A phenylalanine in a surface loop of the target lies among several side chains of the starting nanobody, with hydrophobic strand residues close by. The target is a dinitrogenase iron-molybdenum cofactor biosynthesis domain-containing protein from Ignavibacteriota. Every structure and binding effect described here is a computed estimate, and none has been measured.

Target sequence: MKIAICSLSECKYSIIANSISETKYILIYDFIENKVIEKITNNFLNSPSSEIFCAQLLISKGISAVVCQNFEDNAKKLFDAANIQVIEDIQNMMV

Starting nanobody: QVQLVETGGGLVQAGGSLRLSCAASGNTSRINIMGWYRQAPGKQRELVAAITTNGRTEYADSVQGRFTISRDNAKNAVYLQMNSLTPEDTAVYFCNALQLRSGGVLEPLRYWGQGTQVTVSS

Backbone model:
Amino acid sequence: MKIAICSLSECKYSIIANSISETKYILIYDFIENKVIEKITNNFLNSPSSEIFCAQLLISKGISAVVCQNFEDNAKKLFDAANIQVIEDIQNMMV
Amino acid sequence: QVQLVETGGGLVQAGGSLRLSCAASGNTSRINIMGWYRQAPGKQRELVAAITTNGRTEYADSVQGRFTISRDNAKNAVYLQMNSLTPEDTAVYFCNALQLRSGGVLEPLRYWGQGTQVTVSS
């Protein structure tokens, strides 16, 4: 089981990005190995199609859940159709 | 902090069944994955089954088709139905949970129960 984490840094204890389109990195955490097994650099940062492209990429990776502060409705629909849990971090820890 | 308490272990004859239960208590928000590991004497701890909040499951090949994991999200409880047990299933079974704690930085935290003994006699 793998969890995708939208992160502003390369570290596993990371500040969660506002959205997939604004994320510098996507960290793939493996539950069985209890570690980040892959780091994906977002080459489409702030592009108009970044969120959907990144969503399709993550679906192809076989993840079980994805973490970001916010998701657009179309990305949520893609993840839901693939039985991928969407986890929004709405605590607004970033001022 | 999360505390995990296992119940339902015991002695059973080969071909028999057991149902394990595990309940989480304490700060149980955002427990994303719950599961079961087992450790036989002289062996490494191995995954048995895991389940996500939305019902996605994974099983070890050795238990596929015989064991069923299920979850009650409202109770933060996970269950393992073990059917067609063999002596090779004898182990201490540990409940495990992954919490996605947030506090300015996302922390994936893992918790373990103390374990429950399952013994399958021939």

Numbering runs sequentially along each chain, with no antibody scheme. The phenylalanine is target Phe31. Every substitution is made in the nanobody, and each mutant is compared with the template, the best design so far.

Problem: What does R56F, in CDR2, do to predicted binding?

Solution: It is reduced. Arg56 hydrogen-bonds to the backbone of target Ile63 and Asn83 and lies against Ser64. The mutant cannot be placed reliably, so its contacts are unknown. A rigid aromatic ring may fit poorly between these loops. Arg56 stays.

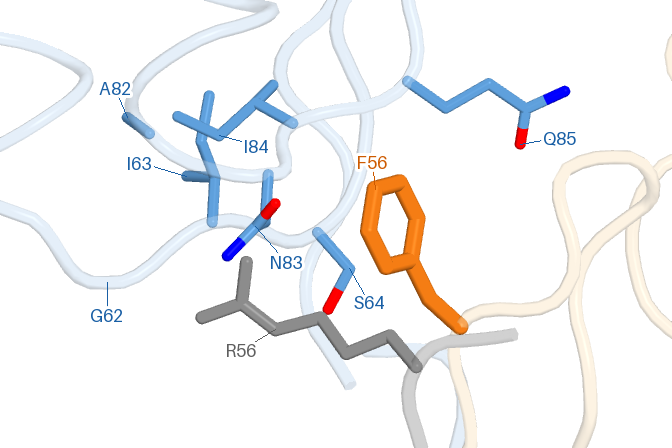
R56F near target Ile63, Ser64 and Asn83, with the old side chain gray, the new one orange and target residues blue. Only one of the repeated predictions is pictured each time, with dashes for its possible hydrogen bonds; the text counts only contacts that most of the models share.

Problem: How does S102K, in CDR3, compare with the template?

Solution: It ranks about level and is not kept. Ser102 only grazes target Gln91 and Met93, whereas lysine forms a salt bridge with Asp89 and rests on Ile90. Nanobody Val105 adds contacts, but Arg30 and Arg56 lose their original backbone hydrogen bonds, with Arg56 switching to target Ala82. Gains and losses may cancel.

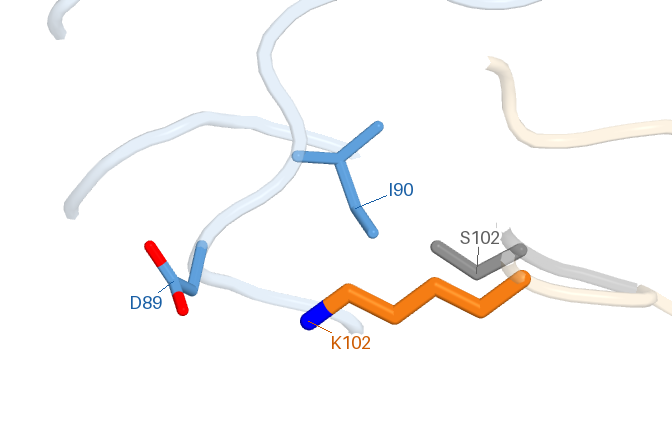
S102K with target Asp89 and Ile90, the old binder overlaid on the new pose.

Problem: R30K exchanges one positive side chain for another in CDR1. What follows?

Solution: Predicted binding is essentially unchanged. Arg30 hydrogen-bonds to the backbone of target Glu88, while lysine merely brushes Glu88 and Ile90. That bond seems to contribute little, and the template stands.

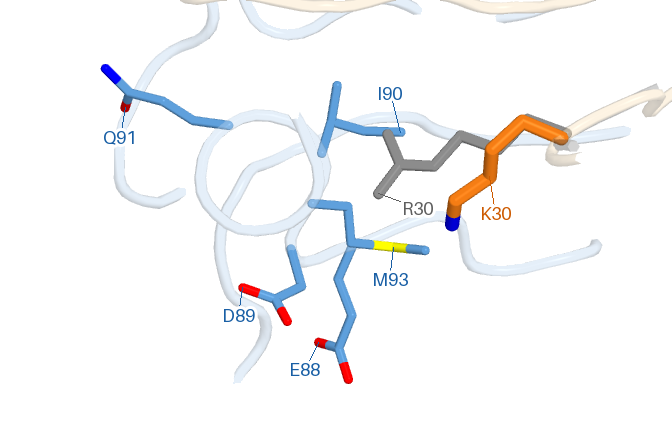
R30K beside target Glu88 and Ile90.

Problem: How does T52L, in CDR2, fare?

Solution: Computed binding goes up. Thr52 rests on target Met1, and leucine keeps this contact while reaching Ser64. A larger nonpolar side chain probably covers the methionine better. Elsewhere, nanobody Thr53 and Arg110 gain hydrogen bonds to target Gln85 and Tyr29 respectively, and Leu100 meets target Ile87. This mutant becomes the template.

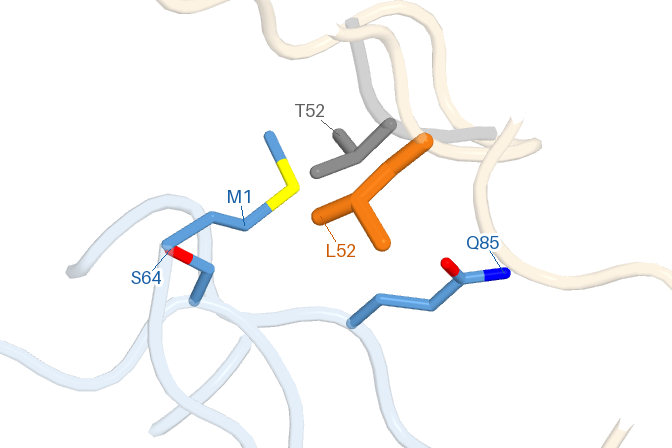
T52L with target Met1, Ser64 and Gln85.

Problem: R30G removes a CDR1 side chain altogether. What is the effect?

Solution: Predicted binding holds steady. In the current template, Arg30 bonds to the backbone of target Glu88 and Asp89 and lies against Ile90 and Met93. Glycine scarcely reaches Met93, and nanobody Leu100 leaves target Ile87. These contacts look substantial but appear dispensable. The substitution is not adopted.

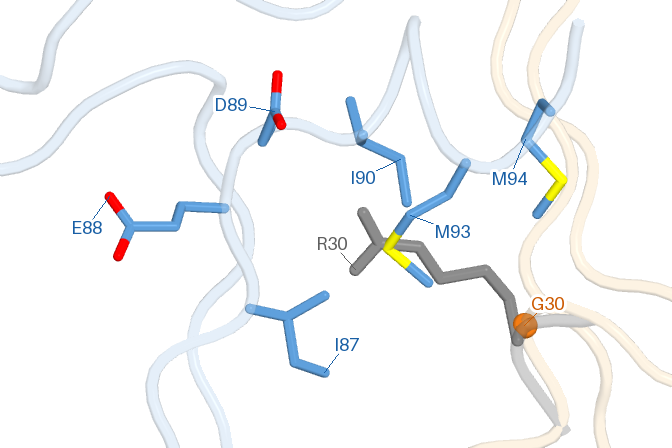
R30G near target Glu88, Asp89, Ile90 and Met93.

Problem: Where does R30N, with a short amide at the same position, rank?

Solution: It ranks alongside the template, which is retained. Asparagine makes no lasting contact in place of arginine's backbone bonds and packing, and nanobody Leu100 again leaves target Ile87. With lysine, glycine and asparagine all tolerated, position 30 seems to matter little.

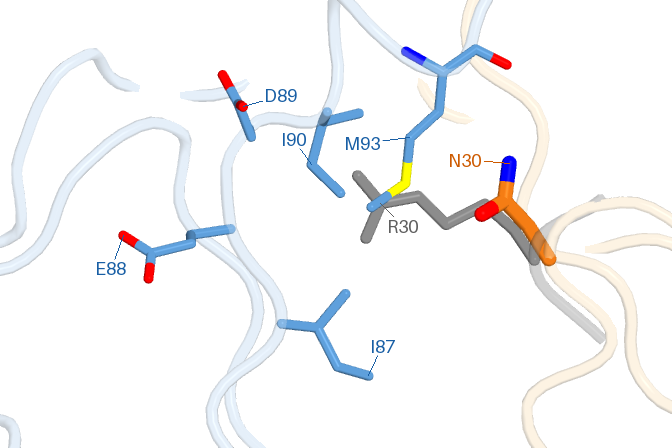
R30N near target Glu88, Asp89 and Ile90.

Problem: What comes of S102V, a small branched side chain in CDR3?

Solution: Computed binding hardly moves, and Ser102 stays. Serine skims target Ile90 and Met94, while valine settles against Ile90. Nanobody Arg110 loses its bond to target Tyr29. As with lysine, reaching Ile90 brings no net gain.

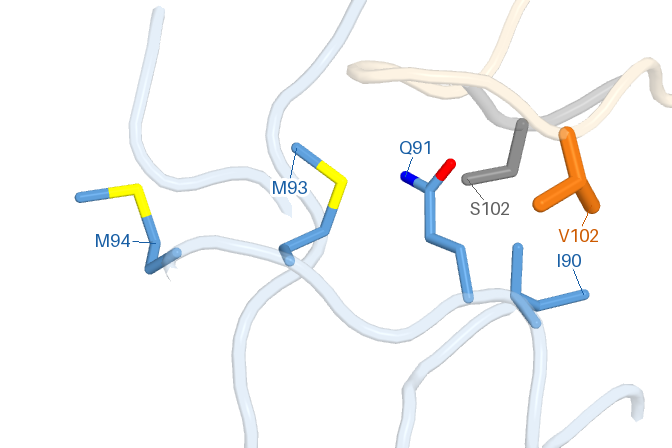
S102V beside target Ile90 and Met94.

Problem: P108L replaces the proline of CDR3. How does the mutant compare?

Solution: It scores above the template. In the template, Pro108 has only a glancing contact with target Lys12. Leucine extends to Ile5 and Tyr29, both on strands, and probably helps by covering their nonpolar surface. P108L joins T52L in the template.

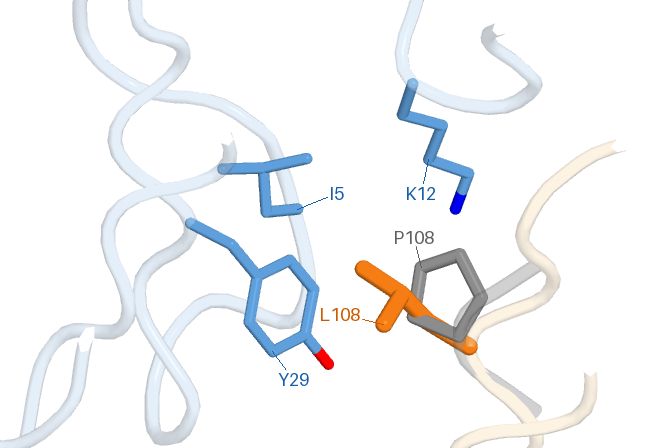
P108L with target Ile5, Lys12 and Tyr29.

Problem: What happens with R56I in CDR2?

Solution: Predicted binding is about the same. Isoleucine gives up arginine's bonds to the backbone of target Ile63 and Asn83 and instead packs against Asn83 and Ile84, while nanobody Leu52 gains target Ala65. Packing can apparently replace those bonds, so phenylalanine's lower rank may reflect its shape or bulk. The template keeps Arg56.

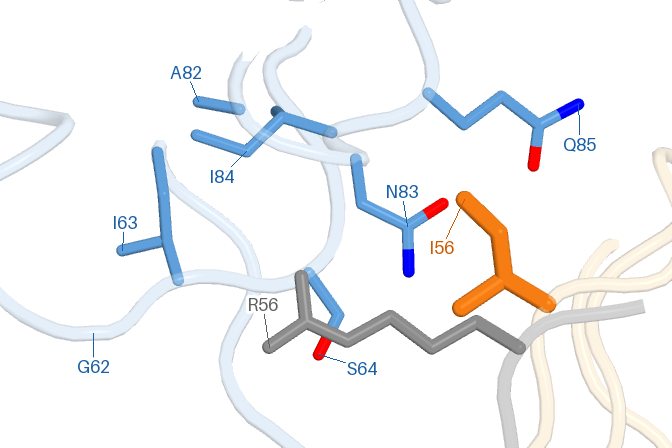
R56I among target Ile63, Asn83 and Ile84.

Problem: N32A trims a CDR1 residue to a methyl group. Which way does computed binding go?

Solution: It goes up. Asn32 bonded to target Gln85 in the starting design, but by now only brushes Gln85 and Ile87. Alanine itself just grazes Ile87. The gains appear in nanobody CDR2, where Leu52 reaches target Ala65 and Asn54 makes a backbone hydrogen bond with target Gln85. Removing an underused amide may let that loop settle closer. N32A is carried forward.

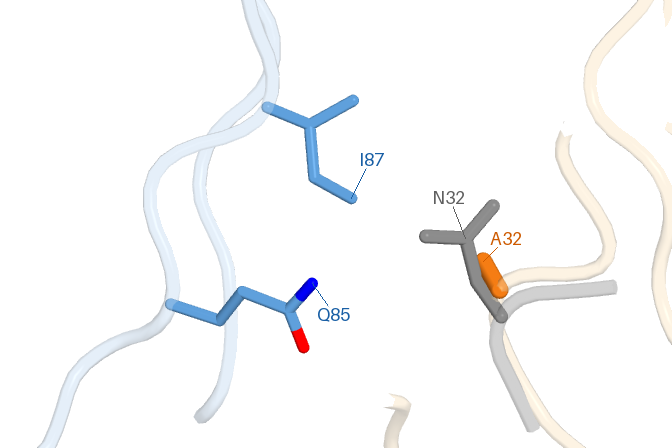
N32A next to target Gln85 and Ile87.

Problem: How does G104Y, which adds an aromatic ring to CDR3, rank?

Solution: It roughly ties with the template. Gly104 is barely in reach of target Ile15 and Met93. Tyrosine lies on Ile15, and nanobody Val105 picks up target Tyr13. The contacts do not explain why this extra packing earns nothing, and glycine stays.

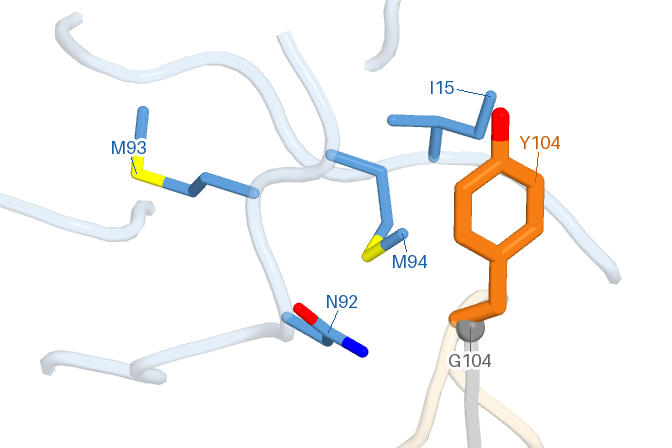
G104Y near target Ile15 and Met93.

Problem: What is the result of L98F, near the base of CDR3?

Solution: The mutant ranks lower and is dropped. Leu98 sits against target Tyr29 and Phe31, and phenylalanine keeps both while adding Ile3. However, nanobody Ala50 loses target Met1 and Phe31, and Leu52 loses target Ala65. The larger ring may prop CDR2 away from the surface.

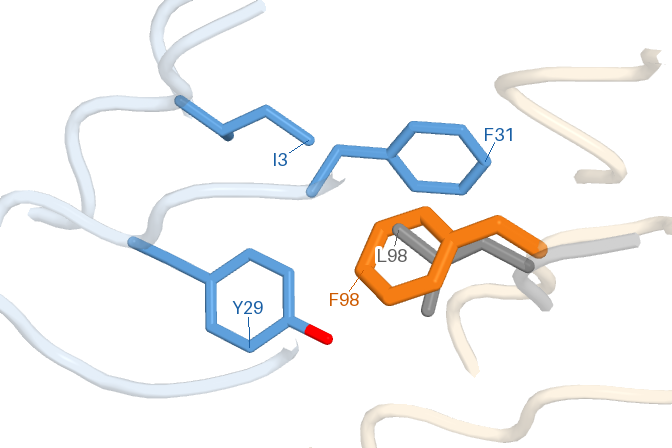
L98F with target Ile3, Tyr29 and Phe31.

Problem: How does L106Q, in CDR3, affect predicted binding?

Solution: It is sharply reduced, so Leu106 stays. Leucine packs against target Ile5 and Ile16, and its backbone bonds to that of Ser14. Glutamine preserves the bond and the Ile16 contact but trades Ile5 for Lys12, while nanobody Val105 gains target Tyr13. A polar amide is probably a poor replacement for leucine between these isoleucines.

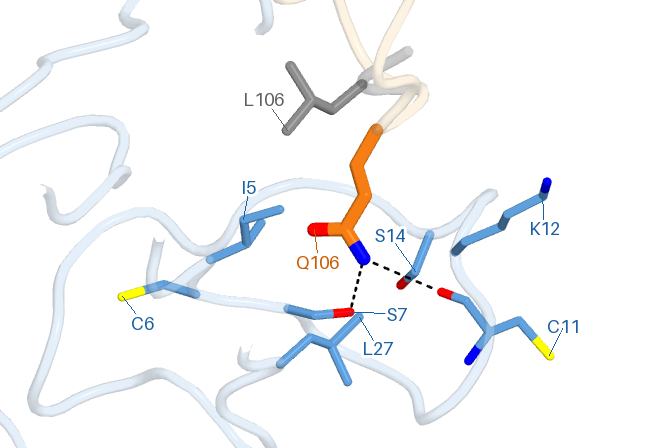
L106Q with target Ile5, Lys12 and Ser14.

Problem: T53Q lengthens a polar side chain in CDR2. How does it score?

Solution: It scores on a par with the template and is set aside. Both residues make a backbone hydrogen bond with target Gln85. Glutamine adds a side-chain bond to it, and nanobody Val105 gains target Tyr13. The new bond may be worth little more than the bonds to water it replaces.

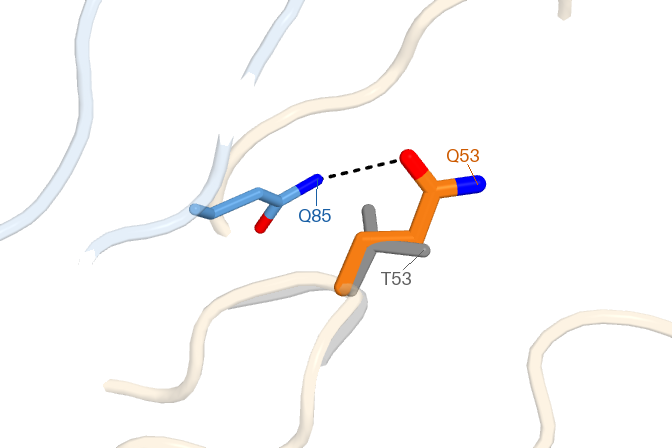
T53Q beside target Gln85.

Problem: What does L106E, an acidic side chain in CDR3, do?

Solution: Computed binding goes down steeply, and the template is unchanged. Glutamate retains the backbone bond to target Ser14 and the contact with Ile16 but loses Ile5, and nanobody Val105 slips off Ser14. Burying a charge here is likely costly. Both polar replacements keep the backbone bond and lose Ile5, which points to leucine's hydrophobic packing as the important feature.

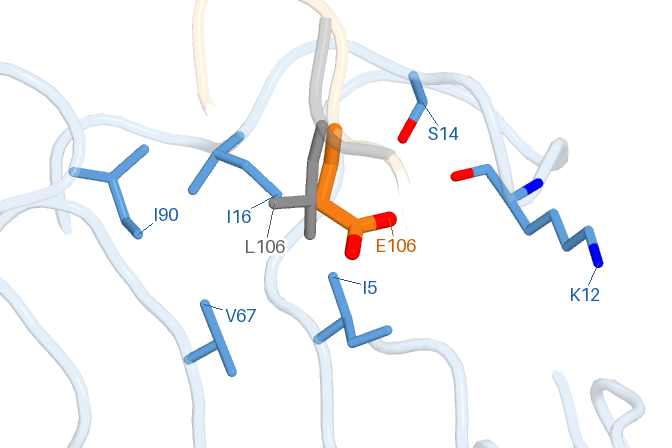
L106E with target Ile5, Ser14 and Ile16.

Problem: E58L removes a charge from CDR2. What is the outcome?

Solution: Predicted binding shows no real change. Glu58 lies against target Met1 and bonds to its backbone. Leucine gives up the bond but touches both Met1 and Ile32, while nanobody Leu52 loses target Ala65. The exchange seems even, and Glu58 stays.

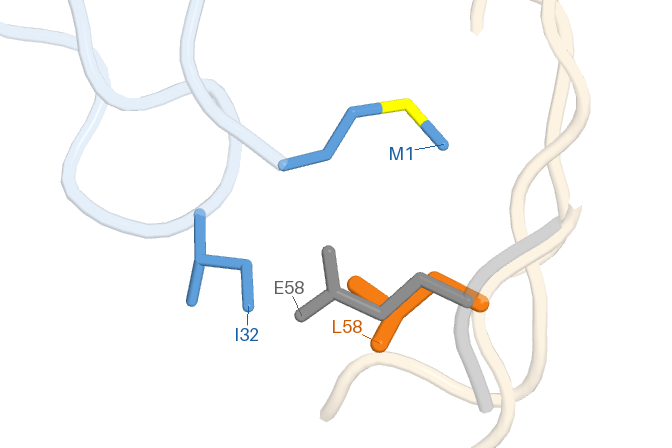
E58L with target Met1 and Ile32.

The best design carries N32A, T52L and P108L. It ranks far above the starting nanobody, and its modelled interface is moderately confident.

Final nanobody: QVQLVETGGGLVQAGGSLRLSCAASGNTSRIAIMGWYRQAPGKQRELVAAILTNGRTEYADSVQGRFTISRDNAKNAVYLQMNSLTPEDTAVYFCNALQLRSGGVLELLRYWGQGTQVTVSS

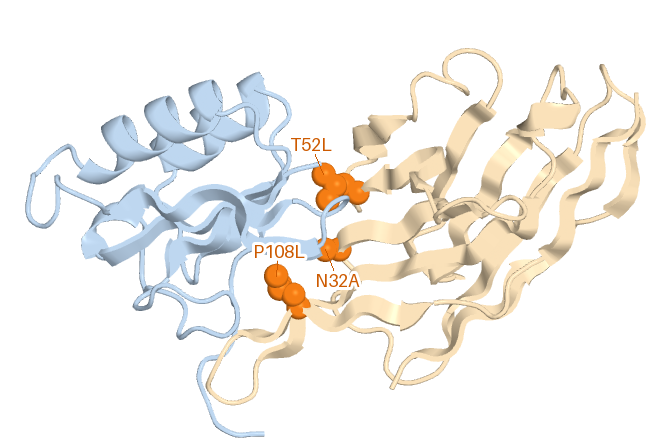
The final complex, with the target pale blue, the binder pale orange and side chains that differ from the start shown as orange spheres.

The predictions favor a binder that covers this target's hydrophobic patches with well-fitted aliphatic side chains. In CDR3, they favor leucine at 106 against target Ile5 and Ile16, at 108 against Ile5 and Tyr29, and at 98 against Tyr29 and Phe31. In CDR2, leucine at 52 covers target Met1, Ser64 and Ala65. A small alanine is preferred to asparagine at CDR1 position 32, perhaps because it helps CDR2 meet target Gln85. Nanobody Ile33, Tyr37, Ala50 and Arg110 also surround target Phe31, though their importance is untested.

The predictions most strongly disfavor polar or charged side chains at nanobody position 106, and they also disfavor phenylalanine at 98 or 56. Position 56 accepts either arginine or isoleucine, and positions 30, 53, 58, 102 and 104 tolerate the substitutions tried without gaining from them. An added salt bridge, hydrogen bond or packing contact does not by itself raise predicted binding, so each is best judged together with what its neighbors gain or lose.